User: The target is the DNA polymerase sliding clamp from Thermoprotei.

Target sequence: MTVKCEAYLVEEALQSIKNALLKYLQASCKRVLAMVRLTGQRRVRIDFYGLYNYYEGTESFPRFIDAYSYAVQCTSLDTVSQVLGGVVSEGGESGYQLVLSIERFEDVCREVSIQSEEQS

Starting binder: MLKDVLSEEQWKTVLKIIEKLKKKYKGATIKEIEVYKIKGKDVVIVNIIFEFDGKRKVEQYVIAKDGKVLEVPSGFHFVAEDSVKYREEL

In silico complex, binder last:
Amino acid sequence: MTVKCEAYLVEEALQSIKNALLKYLQASCKRVLAMVRLTGQRRVRIDFYGLYNYYEGTESFPRFIDAYSYAVQCTSLDTVSQVLGGVVSEGGESGYQLVLSIERFEDVCREVSIQSEEQS
Amino acid sequence: MLKDVLSEEQWKTVLKIIEKLKKKYKGATIKEIEVYKIKGKDVVIVNIIFEFDGKRKVEQYVIAKDGKVLEVPSGFHFVAEDSVKYREEL
């Protein structure tokens, strides 16, 4: 079957993968930063495998990879990368990873902490 | 030789990990130990490469200078950009 690209499904796919990332960061941000600093990493690299447990499936996209694949196919890798706030590249256990500068990662972590505090 | 690259406590931890792996994977053959030393950092990254049930397996540990094994967040990916690799085949 040919994949139909619908604007509302693209938006749903992008939002669902972004939400998984945000939930991962809410749970892991401080530990990831600590490990990055302890090991002297120049960039933060997050395997998509780490995001799967934080993904809430939708009727259209039961799995993270379903939403990701649809979004990439219907937009572009660059668009999806920008939505996630980094660069998506091949690598890692899942075959994909998100790469961010430490500065960008720190900014996202701060934003996530503020959002979490305001919602509680 | 790896003994000279690691702190005494880090080396003790590596030996304990090997013993635990041998107990968990009965019959496993430890093939290789890789240590990554990062410039200016006290932690080391240790890869234990072993064969079990005909399959090659790698387990990675982050070990502090005092020998403590640090918890690595799910999905975190280490790249040895500014590290010196030491290897010992067994």

Expert: All structures and outcomes here are computed predictions, with no binding measurements behind them.

User: Would the binder be predicted to bind better or worse with serine in place of its Met1, which has no steady target contact?

Expert: Neither, it should be similar. Serine also stays clear of the target, so the starting design remains the running best.

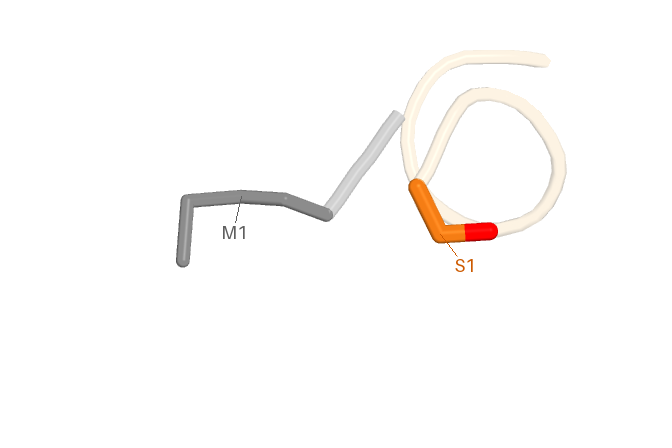
Serine in place of Met1, with no target residue near; close-ups show old side chains gray, new ones orange and target residues blue. Here and below, any dashes link polar atoms that lie close in one sampled model; the text counts only contacts that most of the models share.

User: Weaker or stronger in the prediction: methionine in place of Val62 and glutamine in place of Val79? Val62 touches target Met35, while Val79 meets target Gln41 and Arg45.

Expert: Far weaker. No reliable bound structure emerges, so neither replacement can be singled out.

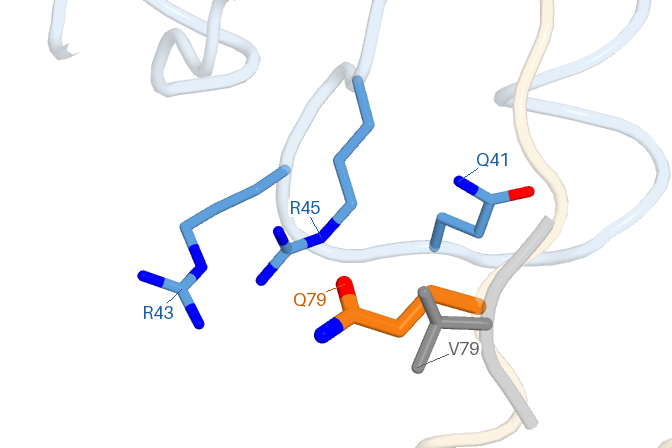
Glutamine in place of Val79, with target Gln41, Arg43 and Arg45.

User: I'm curious whether phenylalanine in place of Lys41, tyrosine in place of Phe78 and glutamine in place of Glu81 give firmer predicted binding. On the target, Lys41 hydrogen-bonds to Arg37's backbone, Phe78 touches Thr39 and Gln41, and Glu81 pairs with Arg45.

Expert: No, much less firm. The binder's placement becomes uncertain, leaving no contacts to explain why.

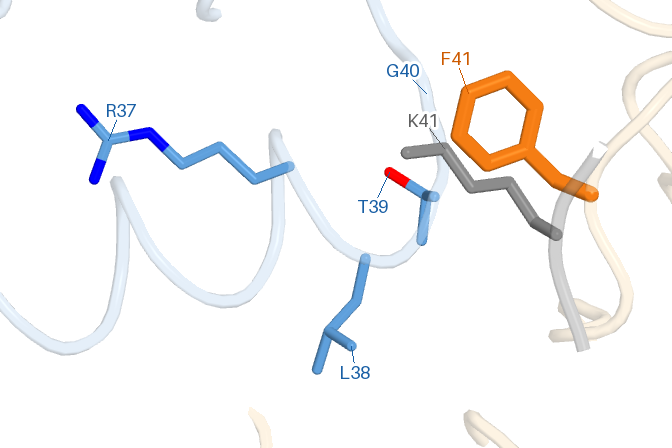
Phenylalanine in place of Lys41, with target Arg37 through Gly40.

User: Better or worse with aspartate in place of Glu71 and isoleucine in place of Pro73? Glu71 forms a salt bridge with target Arg31, and Pro73 rests on Arg31 and Val32.

Expert: Far worse, by prediction, with no convincing complex. A shorter acid and a less constrained loop are both possible causes.

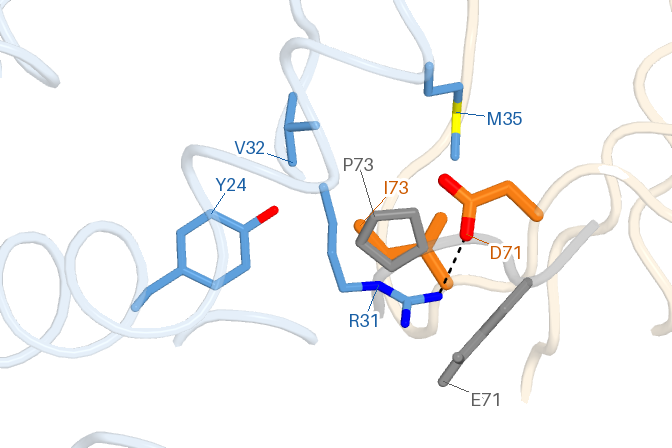
Aspartate in place of Glu71 and isoleucine in place of Pro73, with target Tyr24, Arg31, Val32 and Met35.

User: Weaker or stronger: serine in place of both Pro73 and Gly75? The proline touches target Arg31 and Val32, and the glycine bonds backbone to backbone with target Asp47.

Expert: Weaker, as modelled. The binder shifts, Ser73 meets target Met35, and hydrogen bonds to target Tyr24, Arg37, Arg45 and Asp47 disappear. Proline's rigidity and glycine's conformational freedom may shape this loop.

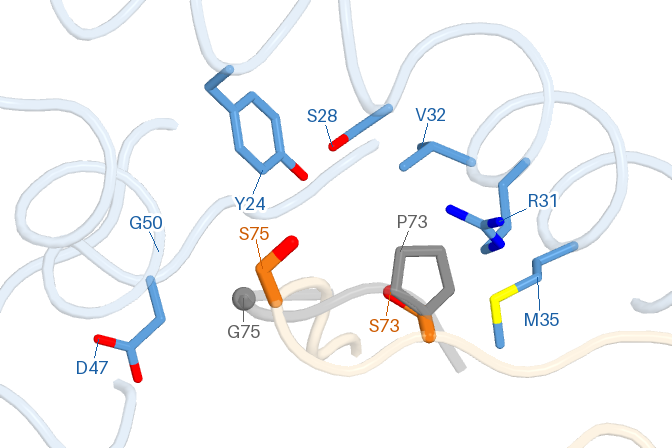
Serine in place of Pro73 and Gly75, with target Tyr24, Arg31, Met35 and Asp47.

User: Does arginine in place of Lys57, which has no lasting target contact, make the modelled grip firmer?

Expert: No, just as firm. Arginine finds no partner either.

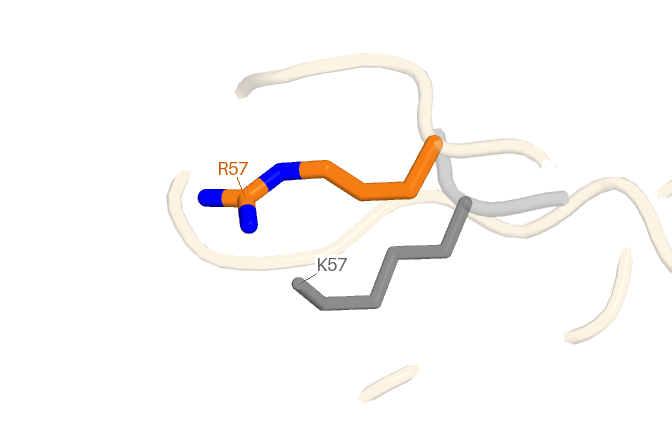
Arginine in place of Lys57, with no target residue close enough to draw.

User: Would binding be better or worse with tryptophan in place of Glu81, the salt-bridge partner of target Arg45?

Expert: Worse, the prediction says. Tryptophan only grazes Arg45. A bulky ring probably suits this polar spot poorly.

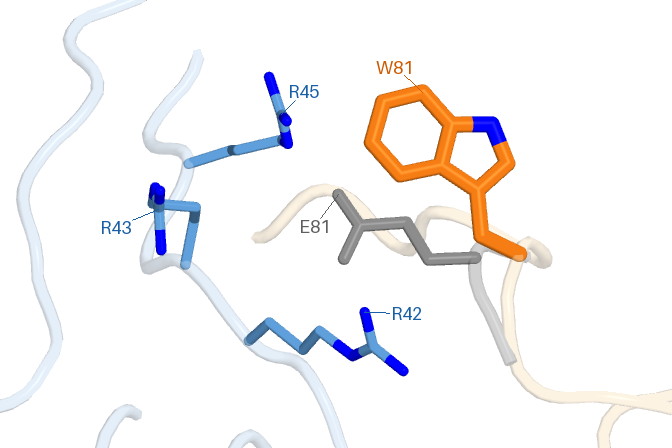
Tryptophan in place of Glu81, with target Arg42, Arg43 and Arg45.

User: Weaker or stronger: tyrosine in place of Leu70, isoleucine in place of Phe76 and glutamine in place of His77? On the target, Leu70 brushes Met35 and Leu38, Phe76 touches Met35 and Val36, and His77 lies against Arg45, bonding to its backbone.

Expert: Predicted stronger, and this becomes the running best. Tyr70 settles against target Met35 and Leu38, Ile76 nestles among target Tyr24, Val44, Ile46 and Phe105, and Gln77 keeps the backbone bond. Binder Lys57 gains a salt bridge to target Glu93, though binder Lys41 loses its bond to target Arg37. Fuller hydrophobic packing may explain the gain, but the replacements cannot be credited separately.

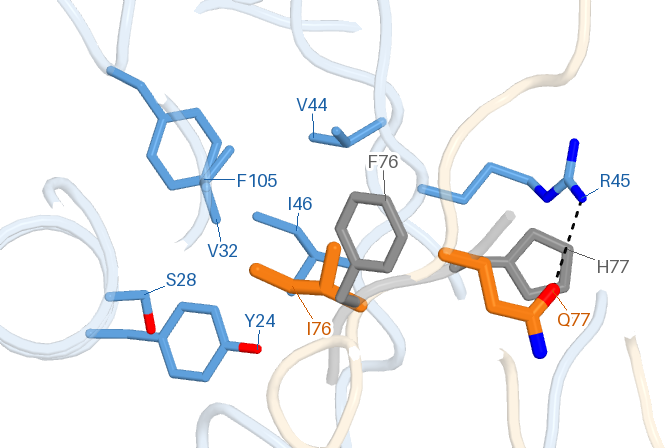
Isoleucine in place of Phe76 and glutamine in place of His77, with target Tyr24, Val44, Arg45, Ile46 and Phe105.

User: Is the target held more firmly with isoleucine in place of Val79? The valine now bonds to target Arg43's backbone and lies along Arg43, Val44 and Arg45.

Expert: Yes, more firmly in the model, making this the running best. Isoleucine keeps those contacts and reaches target Val99, so its extra carbon likely buries more nonpolar surface.

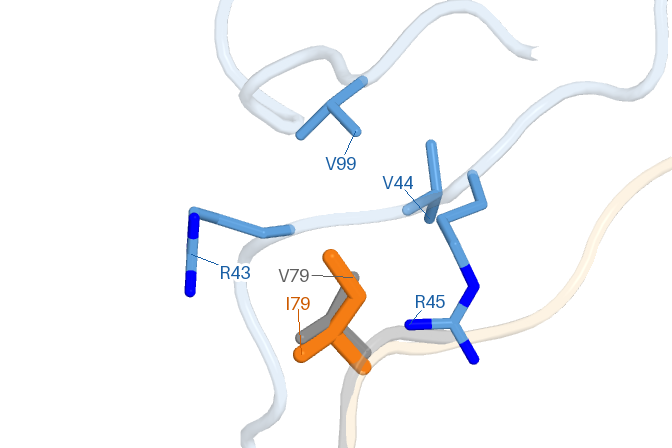
Isoleucine in place of Val79, with target Arg43, Val44, Arg45 and Val99.

User: Better or worse with lysine in place of Ile38, isoleucine in place of Val72 and glutamine in place of Glu81? On the target, Ile38 touches Thr39 and Gln41, Val72 skims Arg31 and Met35, and Glu81 now bonds to Gln41 and pairs with Arg43.

Expert: Neither, predicted binding is similar, so the running best stands. Lys38 bonds to target Gly40's backbone, Ile72 makes no steady contact, and Gln81 hydrogen-bonds to target Gln41 and Arg43. The charge at 81 seems dispensable.

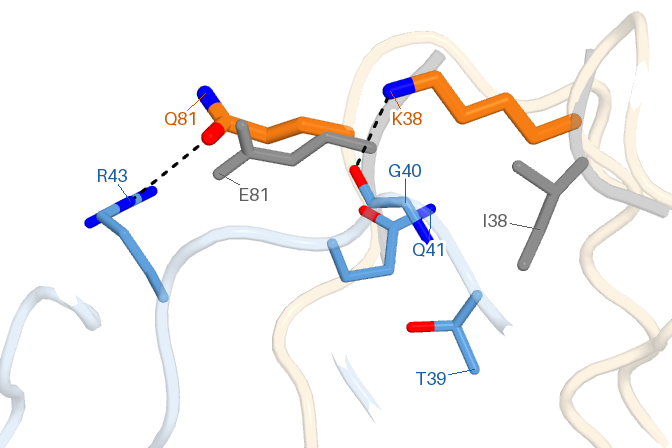
Lysine in place of Ile38 and glutamine in place of Glu81, with target Thr39, Gly40, Gln41 and Arg43.

User: Weaker or stronger: arginine in place of Ile76, histidine in place of Gln77 and serine in place of Phe78? Ile76 fills the pocket by target Phe105, Gln77 bonds to target Arg45, and Phe78 spans target Val32, Met35, Val36, Gln41 and Val44.

Expert: Far weaker, with no dependable complex predicted. Putting a charge in a greasy pocket and removing a large ring could each be costly.

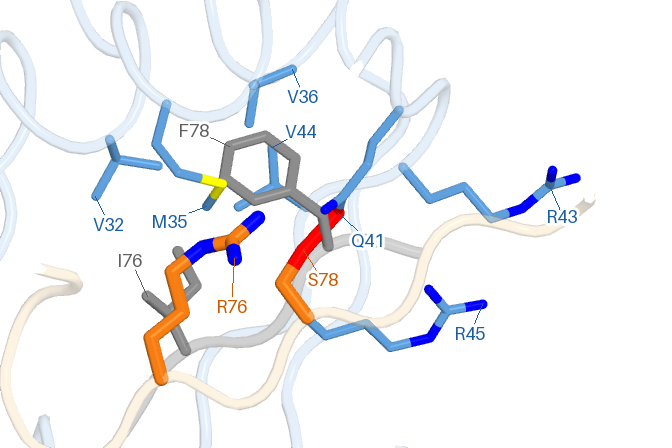
Arginine in place of Ile76 and serine in place of Phe78, with target Val32, Met35, Val36 and Val44.

User: Now that Lys57 pairs with target Glu93, does arginine in its place give a firmer hold?

Expert: No, the computed hold is about equal. Arginine touches Glu93 without the salt bridge, suggesting that bridge adds little. Lysine stays.

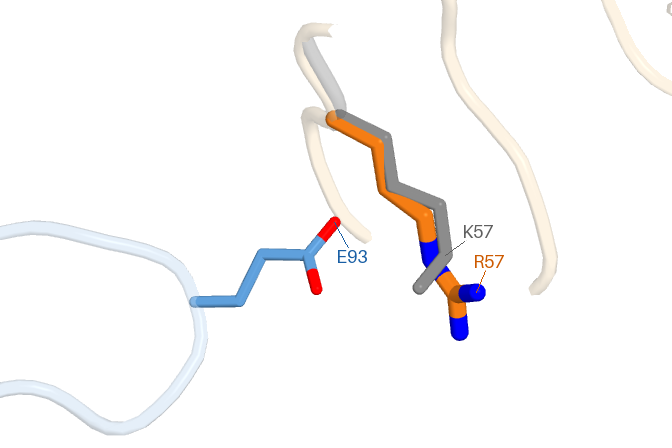
Arginine in place of Lys57, with target Glu93.

User: Better or worse with isoleucine in place of Leu2 and leucine in place of Val72? Leu2 has no steady target contact, and Val72 just brushes target Arg31 and Met35.

Expert: Better, by prediction, and both enter the running best. Leu72 rests against target Val32 and Met35, while Ile2 stays out of contact. Leucine branches farther from the backbone than valine or isoleucine, which may let it reach this helix, though it is not tested alone.

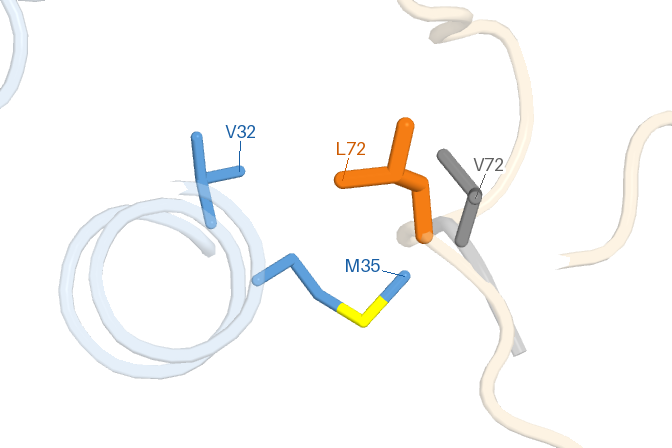
Leucine in place of Val72, with target Val32 and Met35.

User: Weaker or stronger: methionine in place of Lys57 and arginine in place of Leu72? Lys57 pairs with target Glu93, and Leu72 covers target Val32 and Met35.

Expert: Predicted far weaker. Met57 loses Glu93, and Arg72 scarcely reaches target Arg31 and Met35. Lost packing and a positive charge near Arg31 are plausible causes, but either replacement could contribute.

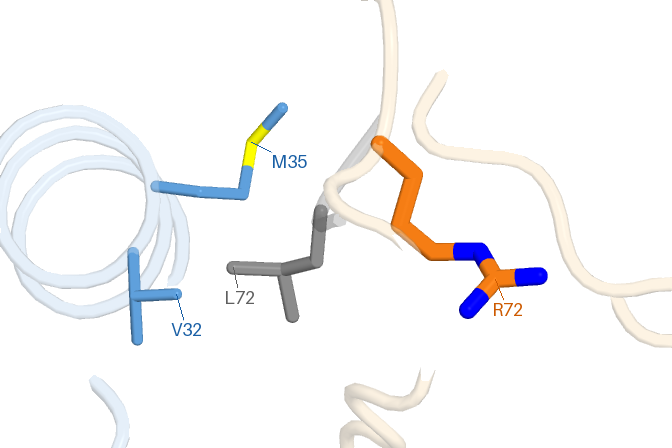
Arginine in place of Leu72, with target Val32 and Met35.

User: I wonder whether arginine in place of Lys57 and threonine in place of Glu81 tighten binding. These form salt bridges with target Glu93 and Arg43 respectively, and Glu81 also bonds to target Gln41.

Expert: No, predicted binding is about as tight, and neither is kept. Arg57 preserves its bridge, while Thr81 trades Arg43 for further hydrogen bonding to Gln41, which may compensate.

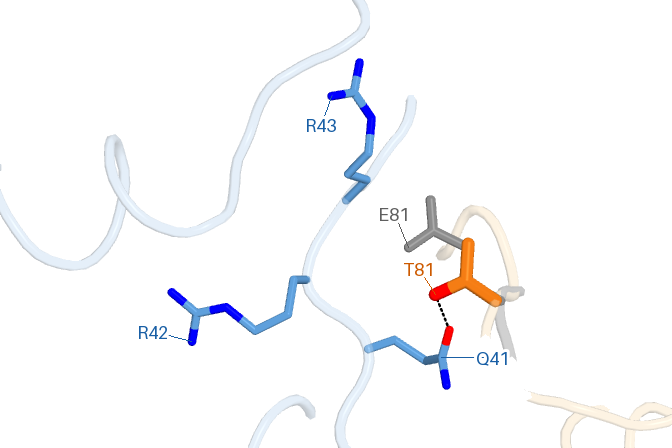
Threonine in place of Glu81, with target Gln41, Arg42 and Arg43.

User: Better or worse with leucine in place of Phe78 and threonine in place of Glu81? Phe78 touches target Met35, Val36, Thr39, Gln41 and Val44, and Glu81 holds target Gln41 and Arg43.

Expert: Worse, in the model. Leu78 no longer reaches Val36 or Val44. Thr81 bonds as in the previous design, where it seemed tolerated, so the smaller side chain at 78 is the likelier cause.

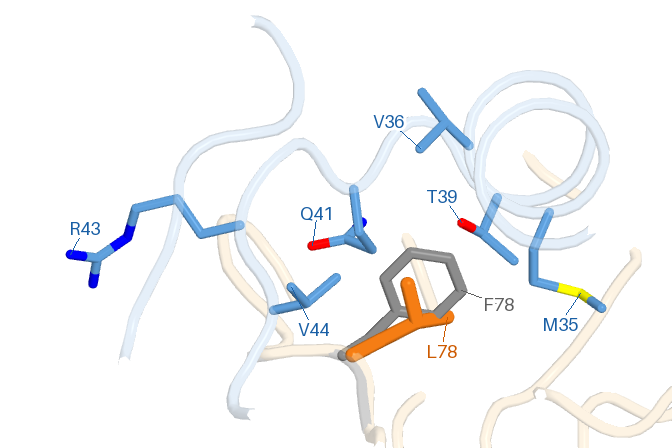
Leucine in place of Phe78, with target Met35, Val36, Thr39, Gln41 and Val44.

User: Weaker or stronger: alanine in place of Thr13, with arginine in place of both Lys41 and Lys57? Thr13 has no steady contact, Lys41 touches target Thr39 and again bonds to target Arg37, and Lys57 pairs with target Glu93.

Expert: Neither, as predicted, so none is kept. Ala13 stays clear and Arg57 retains the bridge. Arg41 bonds to the backbone of target Arg37, Leu38 and Thr39, yet these extra bonds bring no evident gain.

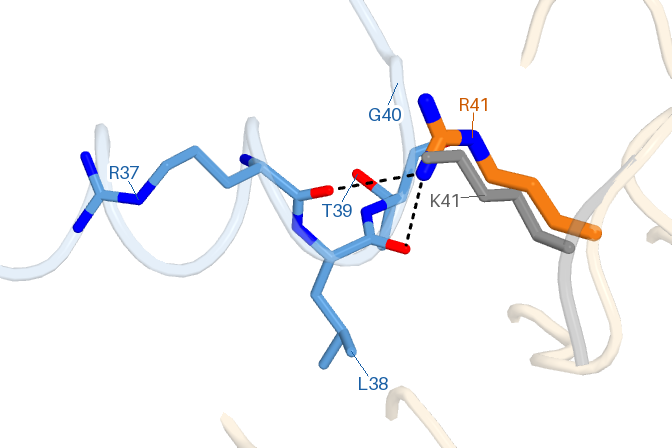
Arginine in place of Lys41, with target Arg37 through Gly40.

User: Does arginine in place of Lys57 alone, opposite target Glu93, bind more firmly than this running best?

Expert: No, just as firmly by prediction. The contact and salt bridge persist, so either positive residue seems to serve.

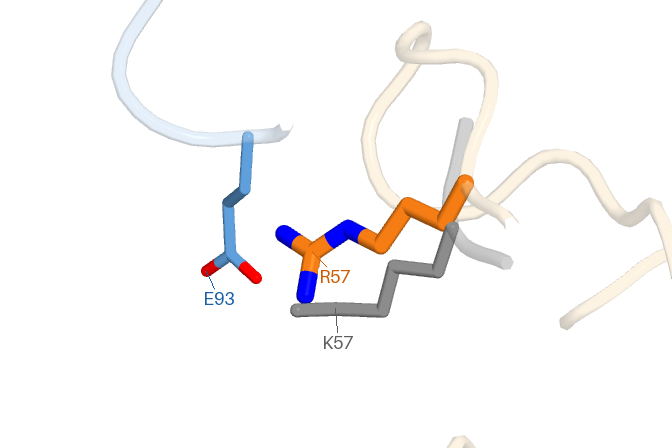
Arginine in place of Lys57, beside target Glu93.

User: Better or worse with arginine in place of Lys41 and valine in place of Leu90? Lys41 meets target Arg37 and Thr39, while Leu90 has no steady contact.

Expert: Neither, predicted binding is similar. Arg41 keeps lysine's contacts and adds target Leu38, apparently to little effect, while Val90 stays clear. The running best is unchanged.

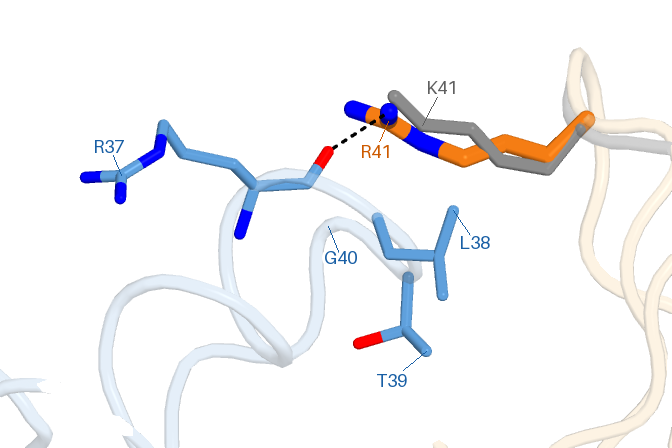
Arginine in place of Lys41, beside target Arg37, Leu38, Thr39 and Gly40.

User: Which design is best overall?

Expert: The one carrying Ile2, Tyr70, Leu72, Ile76, Gln77 and Ile79. It is predicted to bind far better than the start, with a confidently modelled interface.

Final binder: MIKDVLSEEQWKTVLKIIEKLKKKYKGATIKEIEVYKIKGKDVVIVNIIFEFDGKRKVEQYVIAKDGKVYELPSGIQFIAEDSVKYREEL

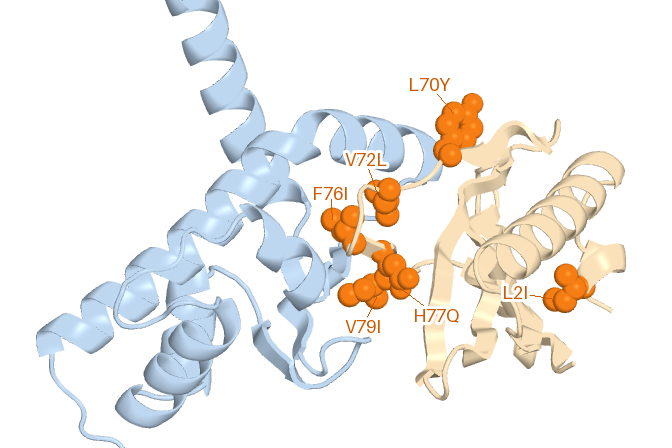
The final complex, with the target pale blue, the binder pale orange and side chains that differ from the start as orange spheres.

User: What does this target want from a binder?

Expert: The predictions favor hydrophobic packing beside a run of backbone hydrogen bonds. Binder Gly75, Gln77 and Ile79 bond to target Asp47, Arg45 and Arg43, with the Pro73 loop leading into that pairing.

Binder Tyr70 and Leu72 cover the target helix around Met35, Ile76 fills the pocket by target Ile46 and Phe105, the large Phe78 ring spans target Val36 and Val44, and Ile79 reaches target Val99. At the edges, binder positions 41 and 57 accept lysine or arginine, and 81 accepts glutamate, glutamine or threonine.

The predictions disfavor tryptophan at binder position 81. They also suggest avoiding arginine at 72 or 76, smaller residues at 78, and replacement of Pro73 or Gly75, although that evidence comes from combined replacements.